User: The target is the YqcC-like domain-containing protein from Bacteria.

Target sequence: MPDCTESDFTALRAMLIQLEAIESELRCMGLWSLQPPSAGALSSETPFACDAMPLEMWLQWIFLPRMRETLRQNIRPPAACHVHAYAAHVFVTHGVAAKPLVQAIRGFDERFAVWVERV

Starting binder sequence: MSKEELRKALRELGKALKDEIGFDEEGLSSSQKWFYRQLELQKLFVEAMDLIIKSIKTGDESKLEEAEKKLSKRSRKAIRRLEEVLKELAQ

This is the structural model for those sequences.
């Protein structure tokens, strides 16, 4: 069974804070939706569901719930997270207003990478 | 029309790259398998997108061609189609 160290709890807490920051920035930008995507869109297997919904909806309805669940389980996946690289391209059109959101996503990706690579 | 072509090209790239995923799934639950496969797929997808965008911006396809050597025929076809669509949208 994986044992949590004090360093693991700190890493998990920092990642959860970044997920809350992502949600907060989505809300501040008016991108937080009250209606879920269709069942068809939610079943997309394309990366980021980019064939079926805008990135902010993927973040709200797929990424945040799944990542919160993953962190709650405290079982490190064998893979890093690459959301920032994509988000930086997509949110260019939102300009300066999107900087805090993109930075929160970057912060999450960086912390996640450290967490999954721990020995 | 161009939005439809972009959507189709992105979907096909995702499908083609699924065959490039080869990490060890031993010991993982069904939920973990799905999510971890998505993380790897996203990595490959973003790497391809970055190479395509760089190729379009610079006119130099050498790094894209080098990366394609390690990929299946289907993946190479999907990459080139997406490149074509993105070039048309950039005009």
């Amino acid at each position: 069974m994986p044992d949590c160290t004090e360093s693991d709890f700190t890493a998990l807490r920092a990642m959860l804070i970044q997920l809350e920051a992502i949600e907060s920035e989505l809300r501040c930008m008016g991108l937080w939706s009250l209606q879920p995507p269709s069942a068809g869109a939610l079943s997309s297997e394309t990366p980021f569901a980019c064939d079926a919904m805008p990135l902010e909806m993927w973040l709200q309805w797929i990424f945040l719930p799944r990542m919160r669940e993953t962190l709650r389980q405290n079982i490190r996946p064998p893979a890093a997270c690459h959301v920032h690289a994509y988000a930086a391209h997509v949110f260019v059109t939102h300009g300066v207003a999107a900087k805090p959101l993109v930075q929160a996503i970057r912060g999450f990706d960086e912390r996640f990478a450290v967490w999954v690579e721990r020995v | 029309m161009s939005k439809e072509e972009l959507r189709k090209a992105l979907r096909e790239l995702g499908k083609a790259l699924k065959d490039e995923i080869g990490f060890d799934e031993e010991g993982l639950s069904s939920s973990q398998k799905w999510f971890y496969r998505q993380l790897e797929l996203q990595k490959l997808f973003v790497e391809a997108m970055d190479l395509i965008i760089k190729s379009i911006k610079t006119g130099d396809e050498s790094k894209l061609e080098e990366a394609e050597k390690k990929l299946s025929k289907r993946s190479r076809k999907a990459i080139r189609r997406l490149e074509e669509v993105l070039k048309e949208l950039a005009q």

Both the structures and the binding outcomes here are computed from models of target and binder together; none of them is measured.

Take the starting design as the baseline, meaning the best design so far. Round 1 makes two mutations in the binder: R7H in the first helix and Q42F in the second. How does the pair fare?

Model: R7H with Q42F ranks far worse than the baseline, which stays as it is. The contacts don't explain why. Binder His7 still lies against target Asp51, as Arg7 did, and Phe42 keeps Gln42's neighbours, target Pro47, Phe48 and Trp58. Nearby, binder Phe45 trades target Cys50 for Tyr86. The drop belongs to the pair, and neither mutation can be singled out.

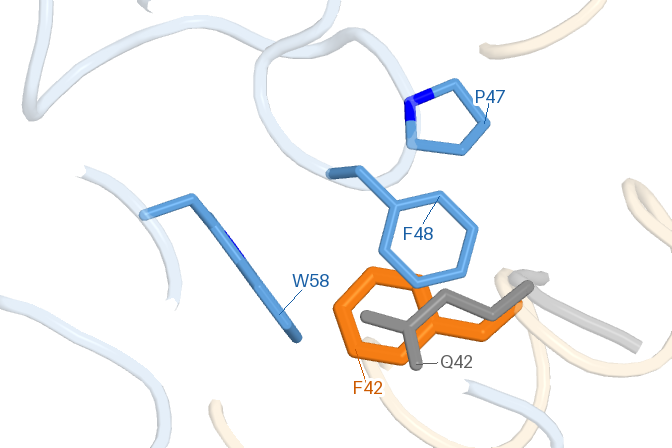
Q42F in close-up, with the old side chain in gray, the new one in orange and target residues Pro47, Phe48 and Trp58 in blue. Dashes in these pictures mark polar contacts in a single prediction; only those that persist from model to model count as bonds in the text.

User: Round 2 goes back to the starting design and tries F35W and V46A, both in the second helix. What does the model say?

Model: With F35W and V46A together, the binder is more likely to bind, by the model, so this version becomes the baseline. Phe35 sat on target Arg66 and Met67. Trp35 lies against Phe63 and Arg66 and adds a hydrogen bond to Thr70. That suits tryptophan, which is aromatic but also has a polar N–H that phenylalanine lacks. Ala46, though smaller than Val46, still meets target Phe48. The gain is shared, since neither mutation is tested alone.

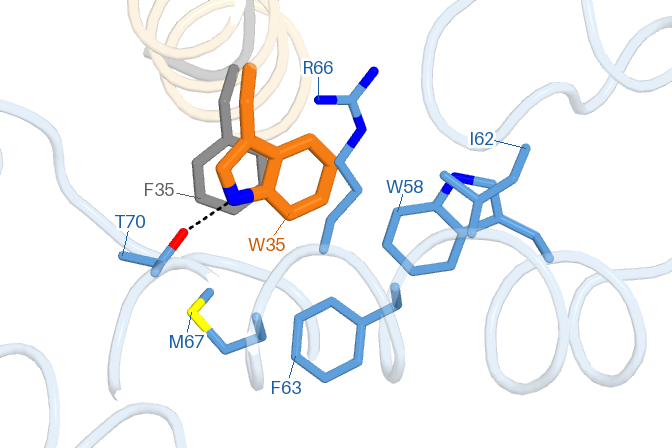
F35W in close-up, with target residues Trp58, Ile62, Phe63, Arg66, Met67 and Thr70.

User: On that new baseline, round 3 combines Y36R and Q42N, again in the second helix. Better or worse?

Model: Worse: Y36R with Q42N is predicted to destabilize the complex, and the baseline is kept. Tyr36 rests on target Pro77 and Pro78, while Arg36 keeps only Pro78. Asn42 gives up Pro47 and Trp58 but stays on Phe48 and hydrogen-bonds to its backbone. Binder Ser31 also loses its hydrogen bond to target Arg66. One plausible reason is that a charged arginine suits a proline surface less well than an aromatic ring does, but this pair alone can't separate the two mutations.

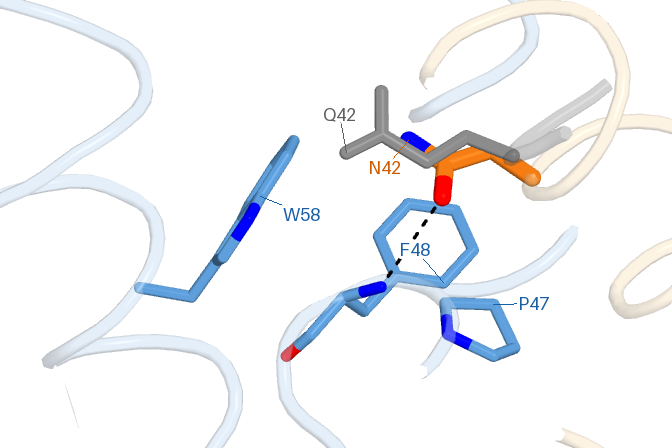
Q42N in close-up, as modelled alongside Y36R, with target residues Pro47, Phe48 and Trp58.

User: Round 4 keeps Tyr36 and tries Q42N again, this time with M49Y, one more position in the second helix. Does the partner matter?

Model: It seems to. Q42N with M49Y ranks better than the baseline and replaces it. Asn42 makes the same contacts as in round 3, including the hydrogen bond to the backbone of target Phe48. Met49 touched target Tyr86, and Tyr49 touches both Tyr86 and His89. Binder Glu47 also gains a hydrogen bond to target His82. Since Q42N can be part of an improvement, Y36R becomes the likelier culprit in round 3. How the credit divides between Q42N and M49Y stays open.

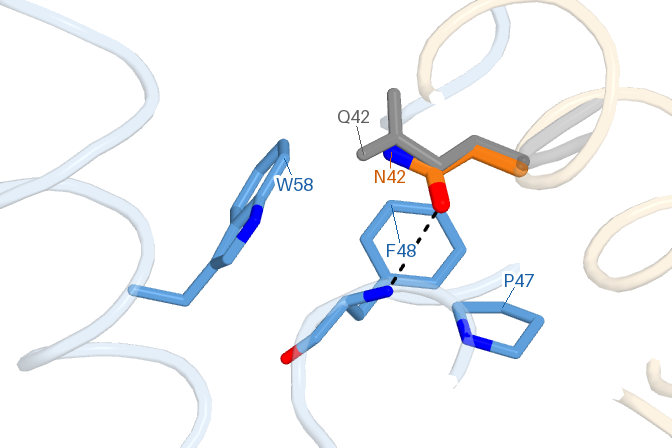
Q42N in close-up, as modelled alongside M49Y, with target residues Pro47, Phe48 and Trp58.

User: The baseline now carries Trp35, Ala46, Asn42 and Tyr49. Round 5 adds E40I and A46L, two greasier side chains. What happens?

Model: E40I with A46L is much less likely to bind, by the model, and is not carried forward. Glu40 touches target Ala79 and hydrogen-bonds to the backbone of Ala80; Ile40 gives up both and rests on Pro78. Leu46 keeps Ala46's neighbours, Phe48 and His82, and even adds Tyr86. More contact therefore doesn't mean a better rank. Perhaps the bulkier Leu46 crowds its surroundings, since several binder contacts elsewhere disappear, including Arg7 with target Asp51 and Leu10 with Cys50.

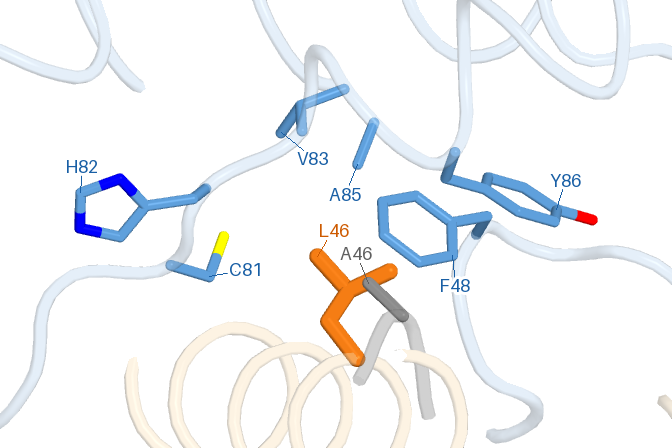
A46L in close-up, with target residues Phe48, Cys81, His82, Val83, Ala85 and Tyr86.

User: Round 6 pairs L10Y, in the first helix, with I53M, far along the second. Does either end of the interface respond?

Model: Hardly at all. L10Y with I53M ranks about the same as the baseline, which stays. Tyr10 meets target Cys50 just as Leu10 does, and Met53 meets His89 just as Ile53 does. The unchanged contacts fit the unchanged rank.

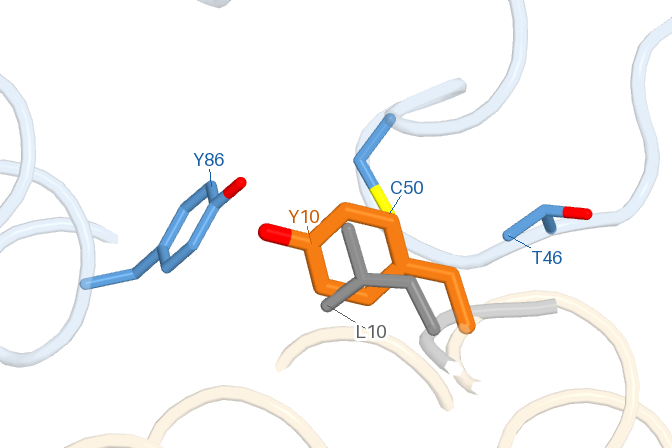
L10Y in close-up, with target residues Thr46, Cys50 and Tyr86.

User: Round 7 takes on two lysines: K18M in the first helix and K43R in the second. Do the charges matter?

Model: Not visibly here, as K18M with K43R leaves the prediction about level and the baseline unchanged. Lys18 forms a salt bridge with target Glu45. Uncharged Met18 can't, and is left with only a marginal contact. Arg43 keeps both the positive charge and the contact with target His82. Presumably the Glu45 salt bridge contributes little, or its loss is offset elsewhere.

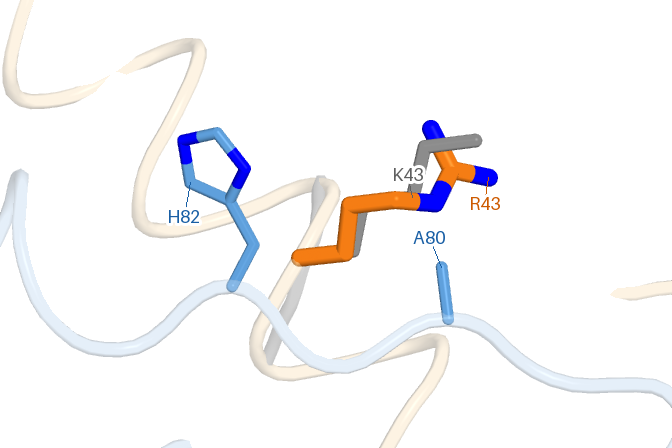
K43R in close-up, with target residues Ala80 and His82.

User: Round 8 tries Q32I and A46E, both in the second helix. One removes a polar group and the other adds a charge. The result?

Model: A large drop. Q32I with A46E ranks far worse, and the baseline holds. Gln32 hydrogen-bonds to target Gln73, whereas Ile32 can only lie against it. Glu46 looks busy: it keeps Phe48 and His82, adds Ala85 and Tyr86, and hydrogen-bonds to the backbone of Ala85. A likely cost is placing a negative charge beside the greasy surfaces of Phe48 and Tyr86, though Q32I may share the blame.

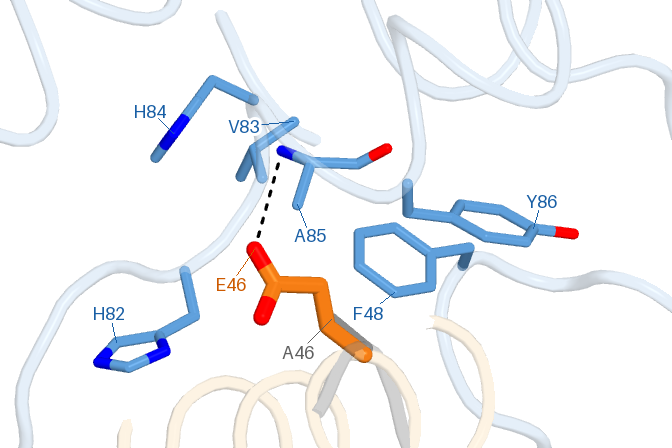
A46E in close-up, with target residues Phe48, His82, Val83, His84, Ala85 and Tyr86.

User: Round 9 makes W35Q, along with K57N near the far end of the second helix. Can a polar side chain stand in for Trp35?

Model: Not well, it seems: W35Q with K57N ranks worse than the baseline and is dropped. Trp35 lies across target Trp58, Phe63, Arg66 and Met67 and hydrogen-bonds to Thr70. Gln35 keeps only the hydrogen bond. Lys57 had little more than a passing contact with target His89, and Asn57 has none, so W35Q is the likelier cause. The inference is that the broad aromatic surface matters more here than the hydrogen bond.

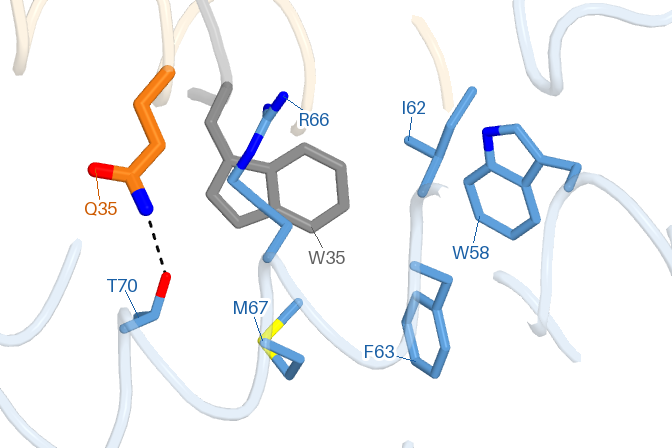
W35Q in close-up, with target residues Trp58, Ile62, Phe63, Arg66, Met67 and Thr70.

User: Round 10 returns to position 40 with E40L, this time paired with Y49V. How does that rank?

Model: About the same, so the baseline stays. Leu40 loses Glu40's hydrogen bond to the backbone of target Ala80 but covers Pro78 as well as Ala79. Val49 keeps target Tyr86 and lets go of His89. A greasy leucine is at home against proline and alanine, which may make up for the lost hydrogen bond.

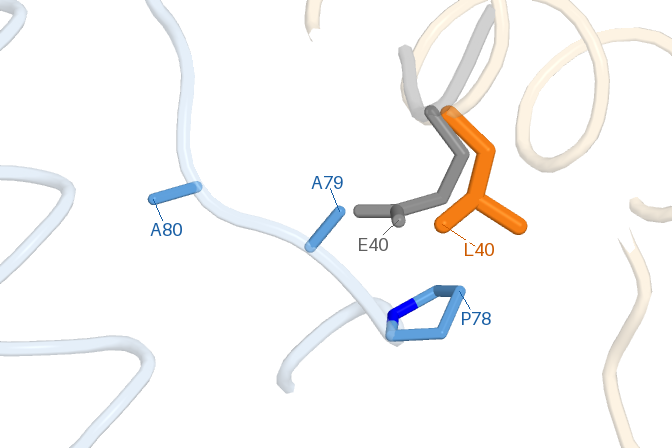
E40L in close-up, with target residues Pro78, Ala79 and Ala80.

User: Round 11 combines L10F in the first helix with F45L in the second. Does it matter which of the two carries the ring?

Model: Apparently not much, because L10F with F45L ranks level with the baseline, which is retained. Phe10 still meets target Cys50. Leu45 keeps Pro47, Phe48 and Tyr86 and loses only Cys50. Both positions stay hydrophobic, and that may count for more than having a ring at either one.

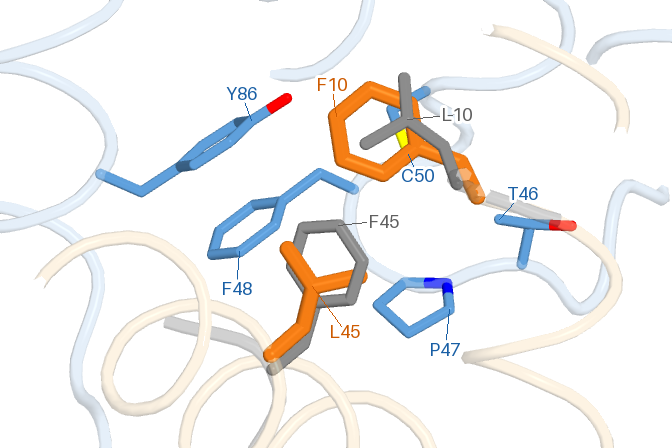
F45L and L10F in close-up, with target residues Thr46, Pro47, Phe48, Cys50 and Tyr86.

User: Round 12 swaps R11I in the first helix and F45Y in the second. What now?

Model: R11I with F45Y is predicted to destabilize the complex, so the baseline stands. Arg11 forms a salt bridge with target Asp51, and Ile11 has only slight contact there and with Thr46. Tyr45 loses Cys50 and keeps Pro47, Phe48 and Tyr86, just as Leu45 does in round 11 without harm. That makes the missing positive charge at position 11 one suspect, but the hydroxyl that F45Y adds can't be ruled out.

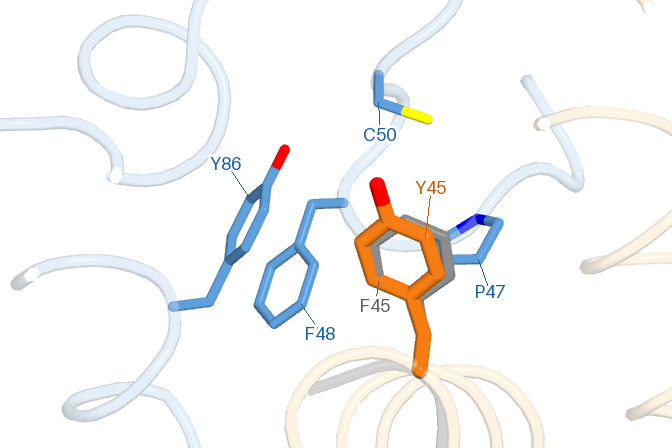
F45Y in close-up, with target residues Pro47, Phe48, Cys50 and Tyr86.

User: Round 13 puts charges at two places in the second helix, Y36D and A46K. Are they tolerated?

Model: No, Y36D with A46K ranks far worse, and the baseline is unchanged. Asp36 stays near target Pro77 and Pro78, while Lys46 keeps His82 but loses Phe48. Elsewhere, binder Arg11 loses its salt bridge with Asp51 and Phe23 leaves Pro78. Charged groups are probably a poor match for the prolines and for Phe48, though the model doesn't show how the penalty splits.

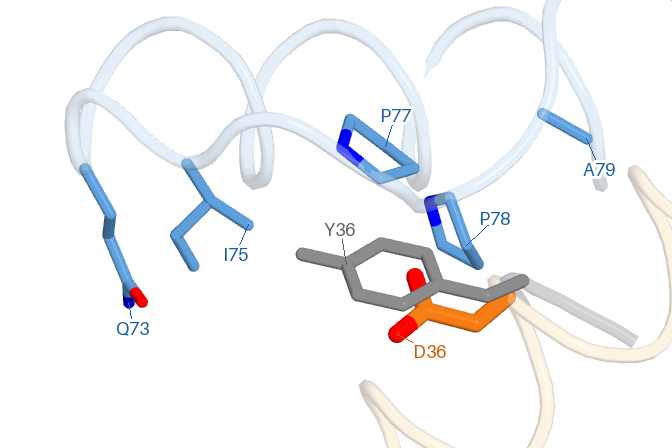
Y36D in close-up, with target residues Gln73, Ile75, Pro77, Pro78 and Ala79.

User: Round 14 brings back E40I, now with Y49I instead of A46L. Does the new partner change the picture?

Model: It does: E40I with Y49I ranks about the same as the baseline, which stays in place. Ile40 again rests on target Pro78 without the Ala80 hydrogen bond, and Ile49 keeps Tyr86 but not His89. Even binder Arg11's salt bridge with Asp51 goes missing without a visible penalty. As E40I is tolerated here, the large drop in round 5 more likely comes from A46L.

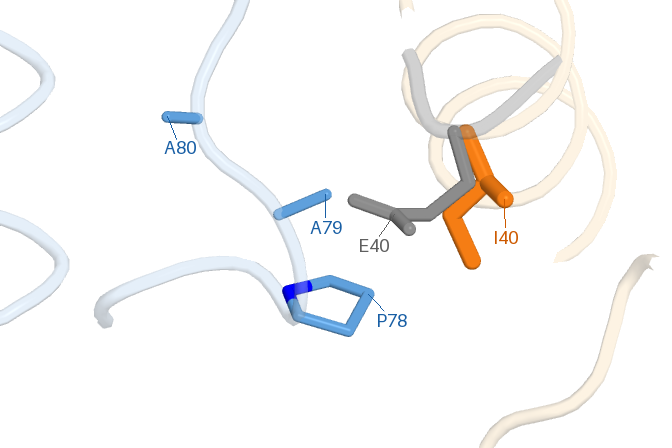
E40I in close-up, with target residues Pro78, Ala79 and Ala80.

User: Round 15 tries F23L, in the loop between the first two helices, with E40L. And this pair?

Model: No real change, so the baseline remains. Leu23 holds on to target Pro78, as Phe23 does, and Leu40 again covers Pro78 and Ala79. The hydrogen bond from binder Gln32 to target Gln73 is lost. Facing a proline, either hydrophobic side chain at position 23 seems to serve.

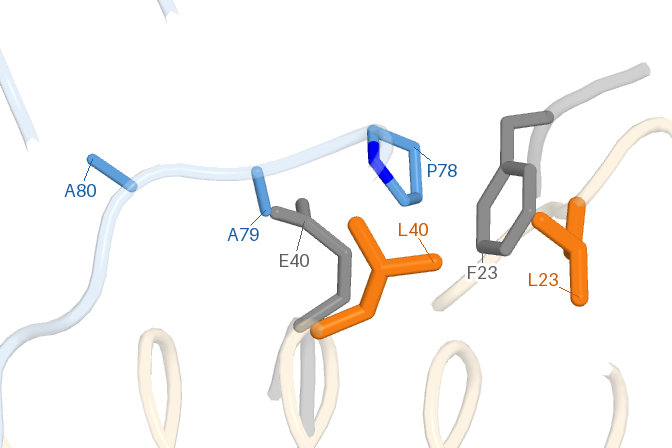
E40L and F23L in close-up, with target residues Pro78, Ala79 and Ala80.

User: Round 16 makes A46V, which restores the starting residue at that position, and E47N beside it. Where does that land?

Model: Below the baseline: A46V with E47N is less likely to bind, by the model, and is set aside. Val46 keeps target Phe48 but loses His82. Glu47 touches His82 and hydrogen-bonds to it, while Asn47, which is shorter, hardly reaches it. Either change could be responsible.

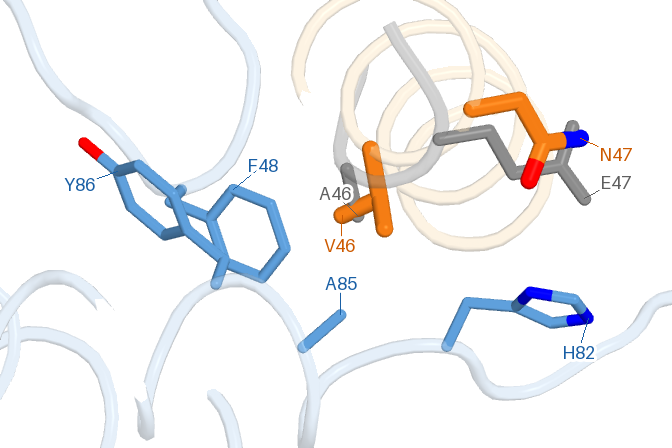
A46V and E47N in close-up, with target residues Phe48, His82, Ala85 and Tyr86.

User: Round 17 changes two first-helix residues, R7Y and L10Q. Does the model notice?

Model: Barely, if at all; R7Y with L10Q ranks about the same, and the baseline is kept. Tyr7 still lies against target Asp51 and Gln10 against Cys50. With both contacts preserved, a level result is unsurprising.

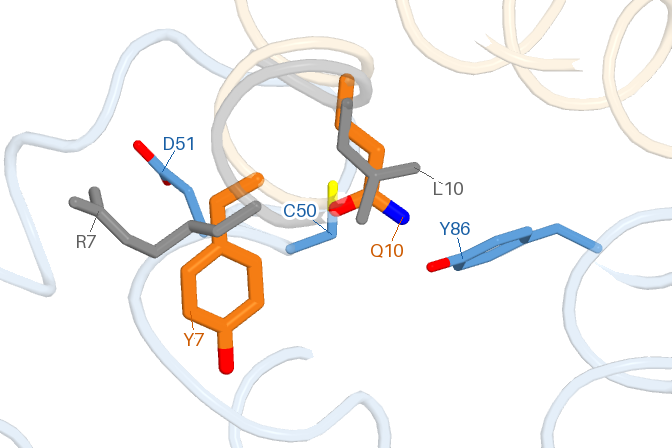
L10Q and R7Y in close-up, with target residues Cys50, Asp51 and Tyr86.

User: So which design ends up on top, and what does this target want from a binder?

Model: The best design is the baseline set in round 4, which carries F35W, V46A, Q42N and M49Y and is predicted to rank far better than the start.

Final binder sequence: MSKEELRKALRELGKALKDEIGFDEEGLSSSQKWWYRQLELNKLFAEAYDLIIKSIKTGDESKLEEAEKKLSKRSRKAIRRLEEVLKELAQ

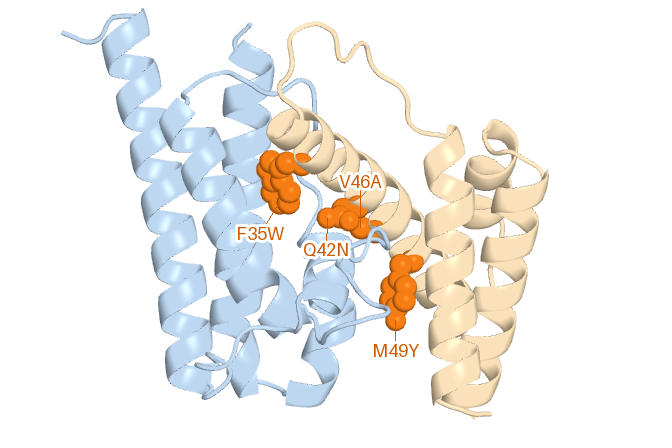
The whole final complex, with the target in pale blue, the binder in pale orange and the side chains that differ from the start as orange spheres.

The predictions favor a binder whose second helix carries most of the interface. At position 35 they favor a broad aromatic, best of all Trp, against target Trp58, Phe63, Arg66 and Met67, with a hydrogen bond to Thr70. At position 36 they favor Tyr over Arg or Asp beside Pro77 and Pro78, although both replacements were tested in pairs.

Position 46, near Phe48 and His82, looks best kept small. Every pair that replaces Ala46 with Leu, Glu, Lys or Val ranks worse, even when the new side chain gains contacts. At position 42, Asn, with its hydrogen bond to the backbone of Phe48, belongs to the best design, while Phe appears only in a pair that ranks far worse.

Other positions are more forgiving. Position 45 takes Phe or Leu against Pro47, Phe48 and Tyr86, with Tyr in doubt. Position 40 accepts Glu, Leu or Ile near Pro78 and Ala79, and position 49 accepts Tyr, Val or Ile against Tyr86. Position 23 needs only something hydrophobic for Pro78, and position 10 tolerates even Gln beside Cys50.

The charged contacts are less certain. Arg11 is a sensible match for Asp51, but its salt bridge is lost once with harm and once without. Lys18's bridge to Glu45 looks dispensable.

What the predictions advise against is bulk or charge at position 46, charge at position 36, and trading Trp35 for a small polar side chain. They also warn against judging a mutation by how much it touches.